# Side-chain changes in a nanobody against an ABM domain-containing protein

Target, an ABM domain-containing protein (possibly a single domain of it): MIAVIFEVQPAAGQRQAYLDIAAGLYGQLQAMDGFLSVERFESLSTPGRLLSLSFWRDEAAVARWRALPQHRAAQTAGRAGVFSHYRLRVATVLRDYGLNERTEAPADSRASHAHPALPPDMNSL

Starting nanobody: QLQLVESGGGLVQAGGSMRLSCAASRNIRYPEVGWHRQAPGKQRELVAKILFDTTEYADSVKGRFTISRDNTKNTVYLQMNSLKVEDTAVYYCAAPADQFGRLYWGQGTQVTVSS

Predicted structure:
């Protein structure tokens, strides 16, 4: 599984332009073979900074998405003045686990939360 | 908010031409904009859409209809040539309202093609 991590700062007055670009691409994104999910976040520490987090089956799917004319045009628009800053990271997901999905949790974390006689740390819930 | 207002509909003879306009309340350079239509007793269908320089058409209108954008006027056009009676419908302009597939819609403009 591949994570695509896109940090973006829209230029002054360009937040709506970024959101419009993202919304316009949604239909193409949903139709991509190997697309799994996307979510967007706003930074708590840097006002106006956005994060787009998407997950993909494999890097070939990411490469096809990147090569779409609509996606290339969006990046060109972003570089031409919609973004004041951006950073893109493409990463392999080494482990995927959650509150209830424990199979891929590290063995020490699984052992720690399997002992009900020890109260869990609040930060490790 | 985005508001969309369609205009340019009316009565036209088969084989004729007509241009529809979709005026936006703000800059529409970046959002995808589409024309949809609803014929009597039928479901609303996509006719054409534009995102940047990329256009897409329904098979029923390819080679007859052209979508274009004038960013200086915040307006999207639908040029309709070689009109057929089956093109009779209410034509709607639409753009994404969010990142999850919801759309803003205009009020619609009636196109009637007579034989």
């Amino acid at each position: 599984m591949i994570a695509v991590i896109f940090e973006v700062q829209p230029a002054a007055g360009q937040r709506q332009a970024y959101l419009d670009i993202a919304a316009g691409l949604y239909g193409q994104l949903q139709a991509m073979d190997g697309f799994l999910s996307v979510e967007r976040f706003e930074s708590l520490s840097t006002p106006g900074r956005l994060l787009s987090l998407s997950f993909w089956r494999d890097e070939a799917a990411v490469a096809r998405w990147r090569a779409l004319p609509q996606h290339r045009a969006a990046q060109t628009a972003g570089r031409a003045g919609v973004f004041s800053h951006y950073r893109l990271r493409v990463a392999t997901v080494l482990r995927d686990y959650g509150l209830n999905e424990r199979t891929e949790a590290p063995a020490d974390s699984r052992a720690s939360h399997a002992h009900p006689a020890l109260p869990p740390d609040m930060n490790s819930l | 908010q985005l508001q969309l207002v369609e205009s340019g509909g009316g009565l036209v003879q088969a084989g004729g031409s007509m241009r529809l306009s979709c005026a936006a309340s703000r800059n529409i350079r970046y959002p995808e904009v589409g024309w949809h239509r609803q014929a009597p007793g039928k479901q609303r269908e996509l006719v054409a859409k534009i995102l940047f320089d990329t256009t897409e058409y329904a098979d029923s209108v390819k080679g007859r209809f052209t979508i274009s954008r004038d960013n200086t006027k915040n307006t999207v056009y639908l040029q309709m040539n070689s009109l057929k009676v089956e093109d009779t419908a209410v034509y709607y302009c639409a753009a994404p309202a969010d990142q999850f597939g919801r759309l803003y819609w205009g009020q619609g403009t009636q196109v009637t093609v007579s034989s």

Residues are numbered sequentially along each chain, without an antibody numbering scheme.

The site lay mainly on two helical stretches of the target. The binder's CDR1 loop ran along the one bearing Asp20 and Gly24, CDR2 covered the one bearing Gln70 and Ala77, and CDR3 reached Arg40 on a strand. All structures and outcomes here were computed, not measured in a laboratory. Each mutant was built on the best design so far, the incumbent, and compared with it.

## 1. Q99K/F100L

In the binder's CDR3, Gln99 hydrogen-bonded to and lay against target Arg40, while Phe100 grazed target Tyr26. With Q99K/F100L swapped in, the nanobody ended up a far weaker predicted binder. No reliable pose emerged. Lysine may have been repelled by Arg40, though the two changes were not separated.

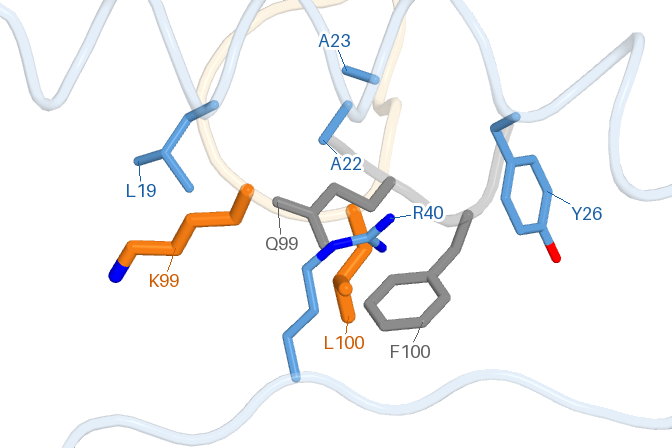
Q99K/F100L overlaid on the earlier pose, with old side chains gray, new ones orange, and target residues, including Tyr26 and Arg40, blue. Only one of the repeated predictions is pictured each time, with dashes for its possible hydrogen bonds; only those that persist from model to model count as bonds in the text.

## 2. E32T

Binder Glu32, in CDR1, rested on target Gly24. E32T weakened predicted affinity. The mutant could not be placed with confidence; perhaps short, branched threonine fitted poorly against the flat patch that glycine leaves on a helix.

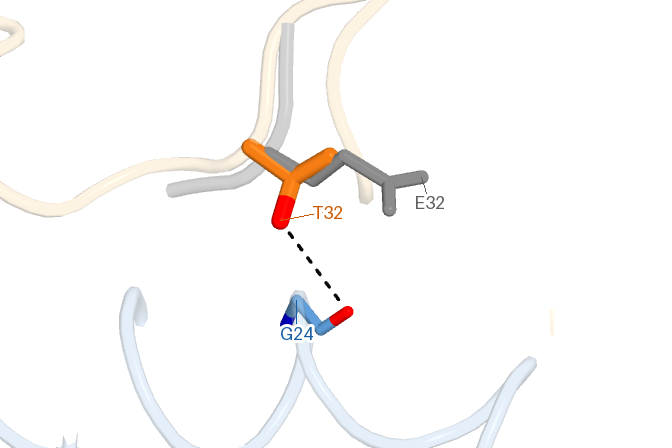
E32T beside target Gly24.

## 3. R26T/Q99V

Binder Arg26, in CDR1, touched target Gln16 and formed a salt bridge with Asp20, while binder Gln99 bonded to target Arg40. The R26T/Q99V mutant was predicted to lose much of its affinity. Its pose was uncertain. Neither new side chain could reproduce the old polar interaction, and either loss may have mattered.

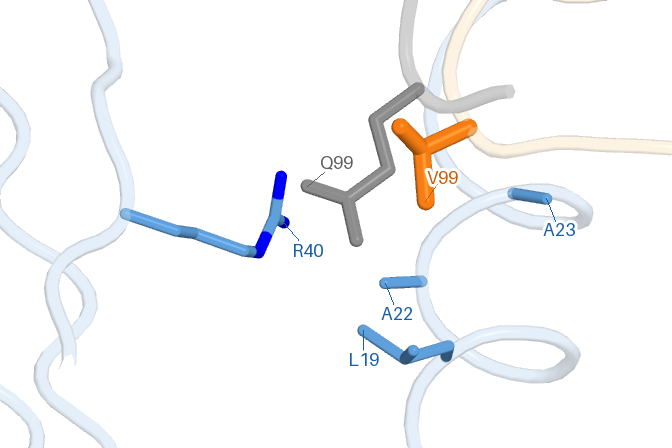
Q99V among target Leu19, Ala22, Ala23 and Arg40.

## 4. R26T/Q99E

The same binder residues, the partners of target Asp20 and Arg40, became threonine and glutamate. Once R26T/Q99E was introduced, modelled binding became far weaker. There was no dependable pose. Any attraction between glutamate and Arg40 apparently could not rescue a design lacking Arg26.

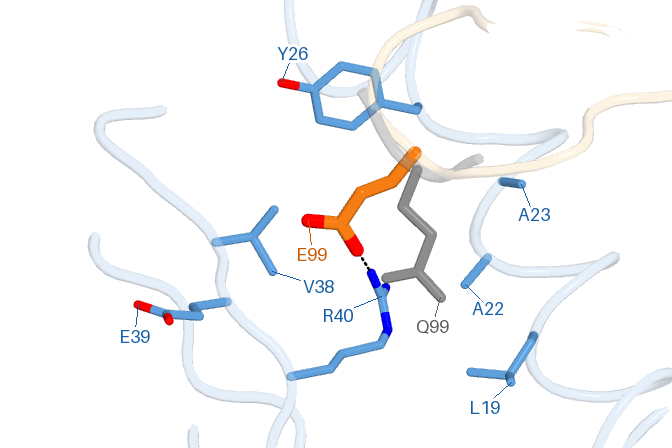
Q99E with target residues including Tyr26, Glu39 and Arg40.

## 5. F100R

Binder Phe100 made only glancing contact with target Tyr26. The prediction placed F100R above the incumbent, and it was carried forward. Arg100 formed a salt bridge with target Glu39, the likely source of the gain, since an underused ring had given way to a complementary charge. Binder Gln99 also moved its hydrogen bond from target Arg40 to the backbone of Leu19.

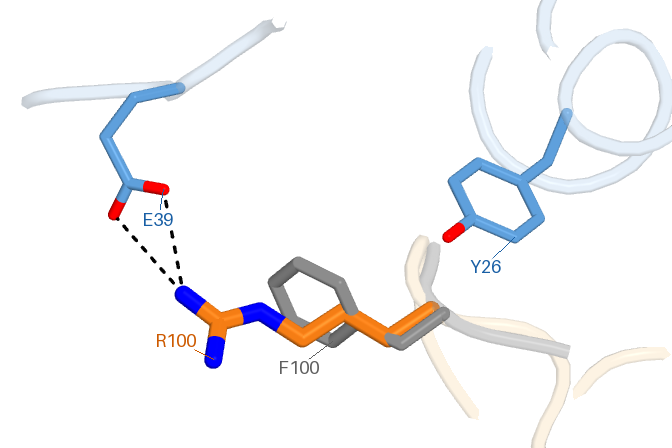
F100R with target Tyr26 and Glu39.

## 6. F52E/Q99D

Binder Phe52, in CDR2, covered target Ala73, Ala74 and Ala77. Binder Gln99 bonded to the target's Leu19 backbone and touched Ala22, Ala23 and Arg40. For predicted binding, F52E/Q99D was severely detrimental. No trustworthy pose remained. Both changes brought carboxylates to alanine-rich surfaces, which probably offered little return for stripping water from a charge.

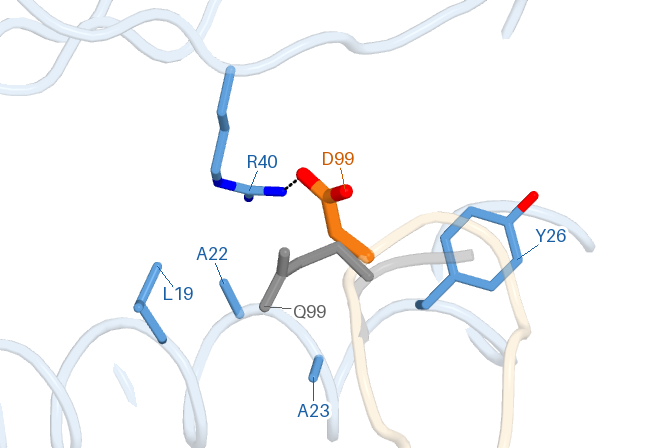
Q99D with target Leu19, Ala22, Ala23, Tyr26 and Arg40.

## 7. E56L/G101L

Binder Glu56, in CDR2, hydrogen-bonded to target Gln28, and Gly101, in CDR3, brushed target Tyr26. Swapping in E56L/G101L left a much weaker binder in the prediction. The model settled on no clear pose. Leucine could not keep the hydrogen bond, and replacing glycine may have crowded or strained CDR3, but neither effect was isolated.

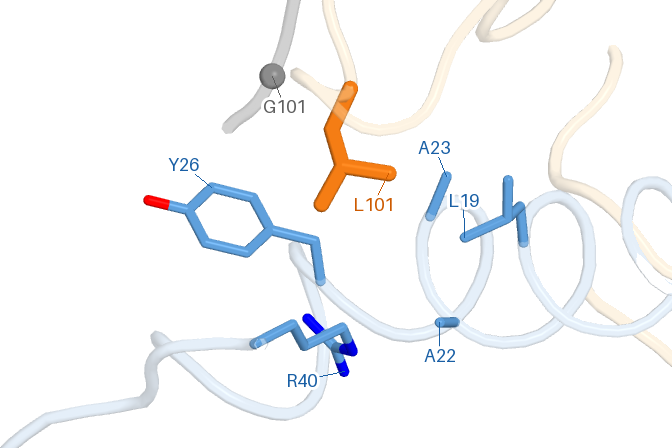
G101L overlaid on the earlier pose, with target residues including Ala23, Tyr26 and Arg40.

## 8. P31M/T54V

Binder Pro31, in CDR1, lay against target Asp20, and Thr54, in CDR2, against target Gln70. P31M/T54V improved predicted affinity, and both changes joined F100R in the incumbent.

Met31 only skimmed Asp20, whereas Val54 contacted target Pro69 as well as Gln70. Target Ile21 gained a backbone-to-backbone hydrogen bond with binder Tyr30 and a contact with binder Phe52, while binder Leu51 shifted from target Gly24 to Leu25. Valine has a methyl in place of threonine's hydroxyl, which plausibly suited the nonpolar Pro69 ring, and removing the binder's proline may have let CDR1 relax. Either could explain the gain.

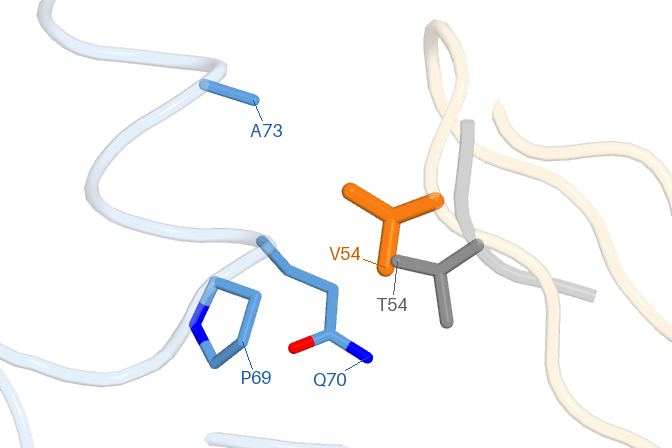
T54V with target Pro69, Gln70 and Ala73.

## 9. M31D

Binder Met31 sat at the edge of target Asp20. The M31D mutant suffered a large loss of computed affinity. Asp31 pressed against Asp20, so repulsion between like charges was the probable cause. Binder Arg26 also lost its contact with target Gln16, and binder Tyr30 its backbone bond.

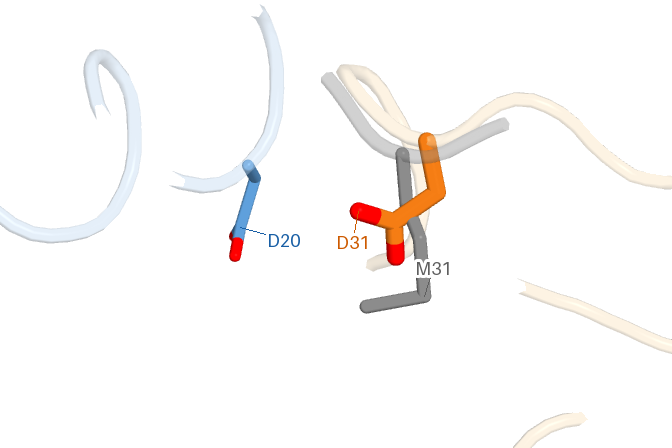
M31D beside target Asp20.

## 10. P96V

Binder Pro96, in CDR3, rested on target Ala23. With P96V introduced, the nanobody became a weaker predicted binder. Val96 still touched Ala23, but binder Gln99 lost its packing and a backbone hydrogen bond there, and binder Tyr30 lost its backbone bond. New contacts from binder Met31 to target Asp20 and binder Arg100 to target Tyr26 did not compensate. Proline's rigidity may have held CDR3 in a useful shape.

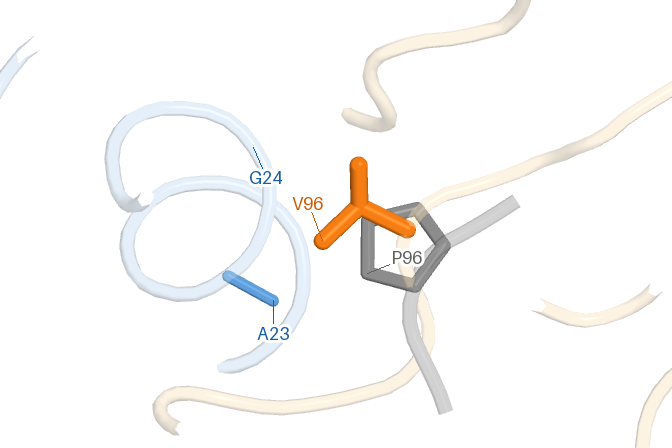
P96V with target Ala23 and Gly24.

## 11. Y30Q

Binder Tyr30, in CDR1, spanned target Ala17, Ile21, Ala77 and Val82, besides its backbone bond to Ile21. Modelling ranked Y30Q below the incumbent. Gln30 reached only Ala17 and Ile21, suggesting that a flexible, polar side chain could not cover this hydrophobic patch as a broad ring had.

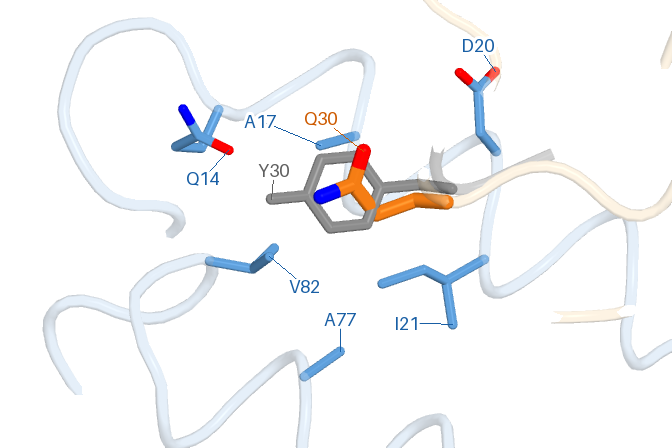
Y30Q with target residues including Ala17, Ile21, Ala77 and Val82.

## 12. E56N

In the incumbent, binder Glu56 hydrogen-bonded to target Gln28 and Gln70. As far as predicted binding went, E56N was neutral, and Glu56 stayed. Asn56 kept only the bond to Gln70, so neither the negative charge nor the Gln28 bond seemed essential.

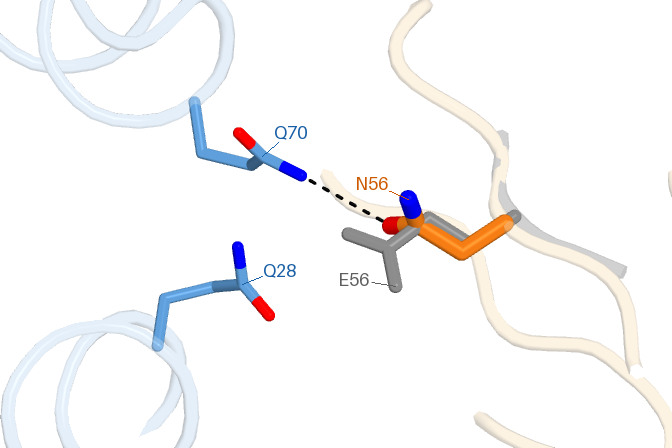
E56N with target Gln28 and Gln70.

## 13. V54D/R100K

Binder Val54 lay against target Pro69 and Gln70, and binder Arg100 paired with target Glu39. With V54D/R100K swapped in, the nanobody was expected to bind more weakly. Asp54 hydrogen-bonded to Gln70 but left Pro69, and binder Glu56 lost its own bond to Gln70. Lys100, although positive, made no salt bridge and merely grazed target Tyr26. Lost nonpolar contact and lysine's shorter reach could both have contributed.

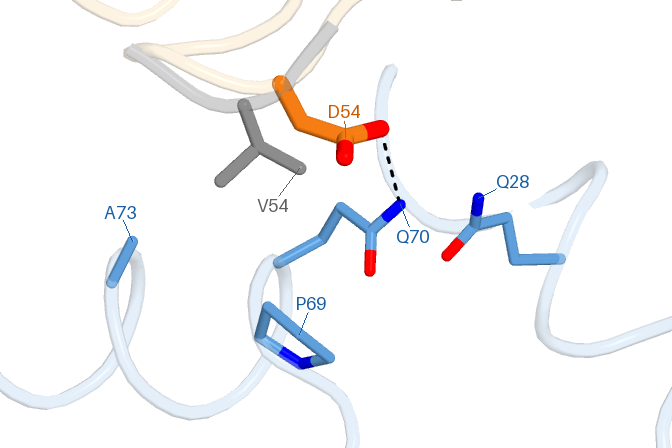
V54D with target Gln28, Pro69, Gln70 and Ala73.

## 14. Q99I/R100Y

Binder Gln99 touched target Ala22 and Ala23 and hydrogen-bonded to Arg40 and the backbones of Leu19 and Ala23. Binder Arg100 bridged to target Glu39. Q99I/R100Y left predicted affinity about as it was, and the incumbent stood.

Ile99 kept the alanine contacts without the hydrogen bonds, and Tyr100 scarcely met target Tyr26. The contacts did not explain why these losses cost so little. Possibly, burying isoleucine against the alanines offset them.

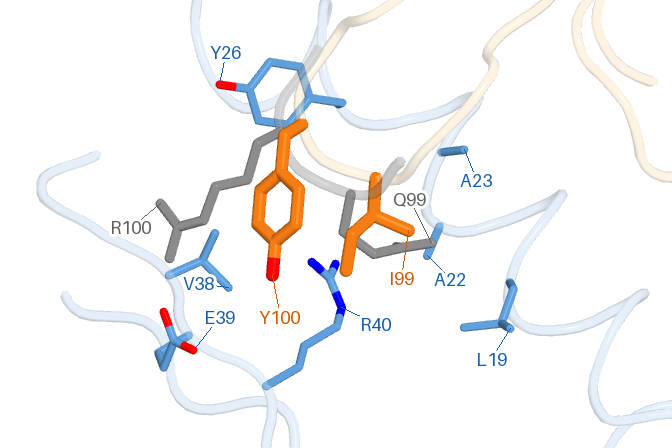
Q99I/R100Y with target residues including Ala22, Ala23, Tyr26, Glu39 and Arg40.

## 15. Y30L

Binder Tyr30 linked target Ala17 and Ile21 with Ala77 and Val82. The Y30L mutant lost affinity in the model. Like glutamine, leucine held Ala17 and Ile21 but missed Ala77 and Val82. Binder Leu51 also left target Leu25, while binder Glu32 gained a hydrogen bond to target Gln28. Hydrophobicity alone seemed insufficient at position 30 without the ring's reach.

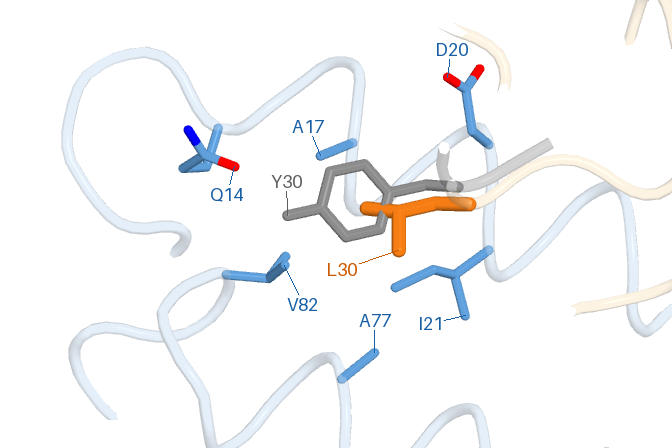
Y30L with target residues including Ala17, Ile21, Ala77 and Val82.

## 16. R26W/E32K

Binder Arg26 touched target Gln16 and paired with Asp20, while binder Glu32 lay over target Gly24. Once R26W/E32K was in place, predicted binding became much weaker. Trp26 found no lasting contact, whereas Lys32 stayed on Gly24 and hydrogen-bonded to its backbone. Binder Tyr30 and Gln99 each lost a hydrogen bond. The missing salt bridge was a plausible cause, consistent with both R26T mutants, although Arg26 had not been changed alone.

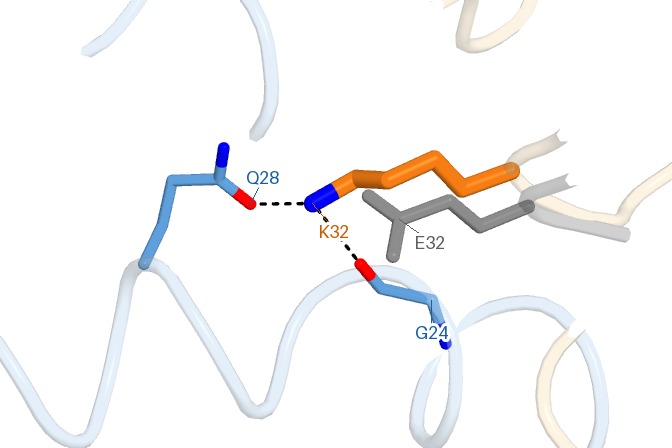
E32K with target Gly24 and Gln28.

## 17. L51F

Binder Leu51, in CDR2, touched only target Leu25. The calculation put L51F above the incumbent, and the change was kept. Phe51 contacted target Ile21, Gly24, Leu25 and Gln70, so the larger ring probably filled space between the two helical stretches. Binder Met31 settled against target Asp20. The hydrogen bonds from binder Tyr30 to target Ile21 and binder Gln99 to target Ala23 disappeared, suggesting that neither was indispensable.

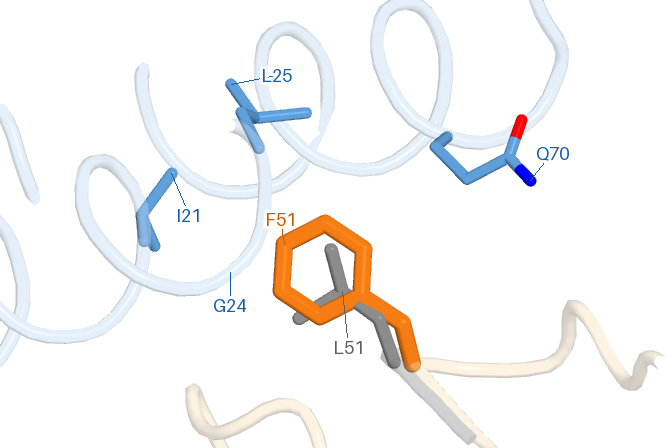
L51F with target Ile21, Gly24, Leu25 and Gln70.

## 18. V54F/P96Y

Binder Val54 contacted target Pro69 and Gln70, and binder Pro96 contacted target Ala23. For modelled binding, V54F/P96Y was detrimental. The larger rings reached no new partners. Binder Phe51 lost target Ile21 and binder Glu56 lost its hydrogen bonds, although binder Asp98 gained a backbone hydrogen bond with target Asp20. The extra bulk may have displaced neighbours, or CDR3 may have missed its proline.

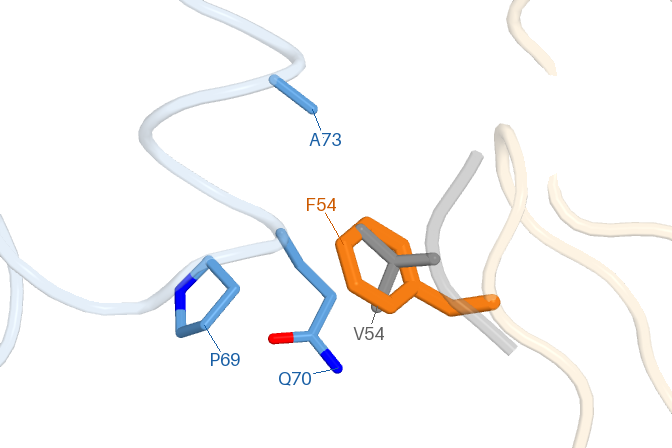
V54F with target Pro69, Gln70 and Ala73.

## The best design

The best design was mutant 17, which carried P31M/L51F/T54V/F100R. Its interface was confidently modelled, and its predicted binding ranked far above that of the start.

Final sequence: QLQLVESGGGLVQAGGSMRLSCAASRNIRYMEVGWHRQAPGKQRELVAKIFFDVTEYADSVKGRFTISRDNTKNTVYLQMNSLKVEDTAVYYCAAPADQRGRLYWGQGTQVTVSS

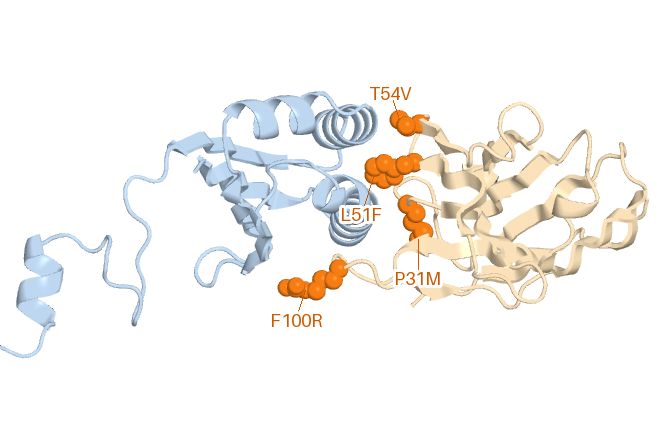
The final complex, with the target pale blue, the binder pale orange and side chains that differ from the start as orange spheres.

## What this target wants from a binder

The predictions favored an aromatic core at binder positions 30, 51 and 52, covering the nonpolar surface around target Ile21, Leu25 and Ala77. Single changes supported Tyr30 and Phe51, while the case for Phe52 rested on its contacts and a double mutant.

Around that core, they favored arginines at binder positions 26 and 100, facing target Asp20 and Glu39. Gln99 suited the neighbouring surface, although Ile99 with Tyr100 did about as well as Gln99 with Arg100. They also favored Met31 and Val54 as a pair, proline at 96, glutamate over threonine at 32, and a hydrogen-bonding side chain at 56.

The clearest thing to avoid was a negative charge at binder position 31, beside target Asp20. Smaller side chains at 30 also lowered predicted affinity. Less directly, the double mutants argued against removing Arg26, placing acids at 52, 54 or 99, and adding bulk at 54, 96 or 101. In these models, a larger ring paid off where it reached more of the target.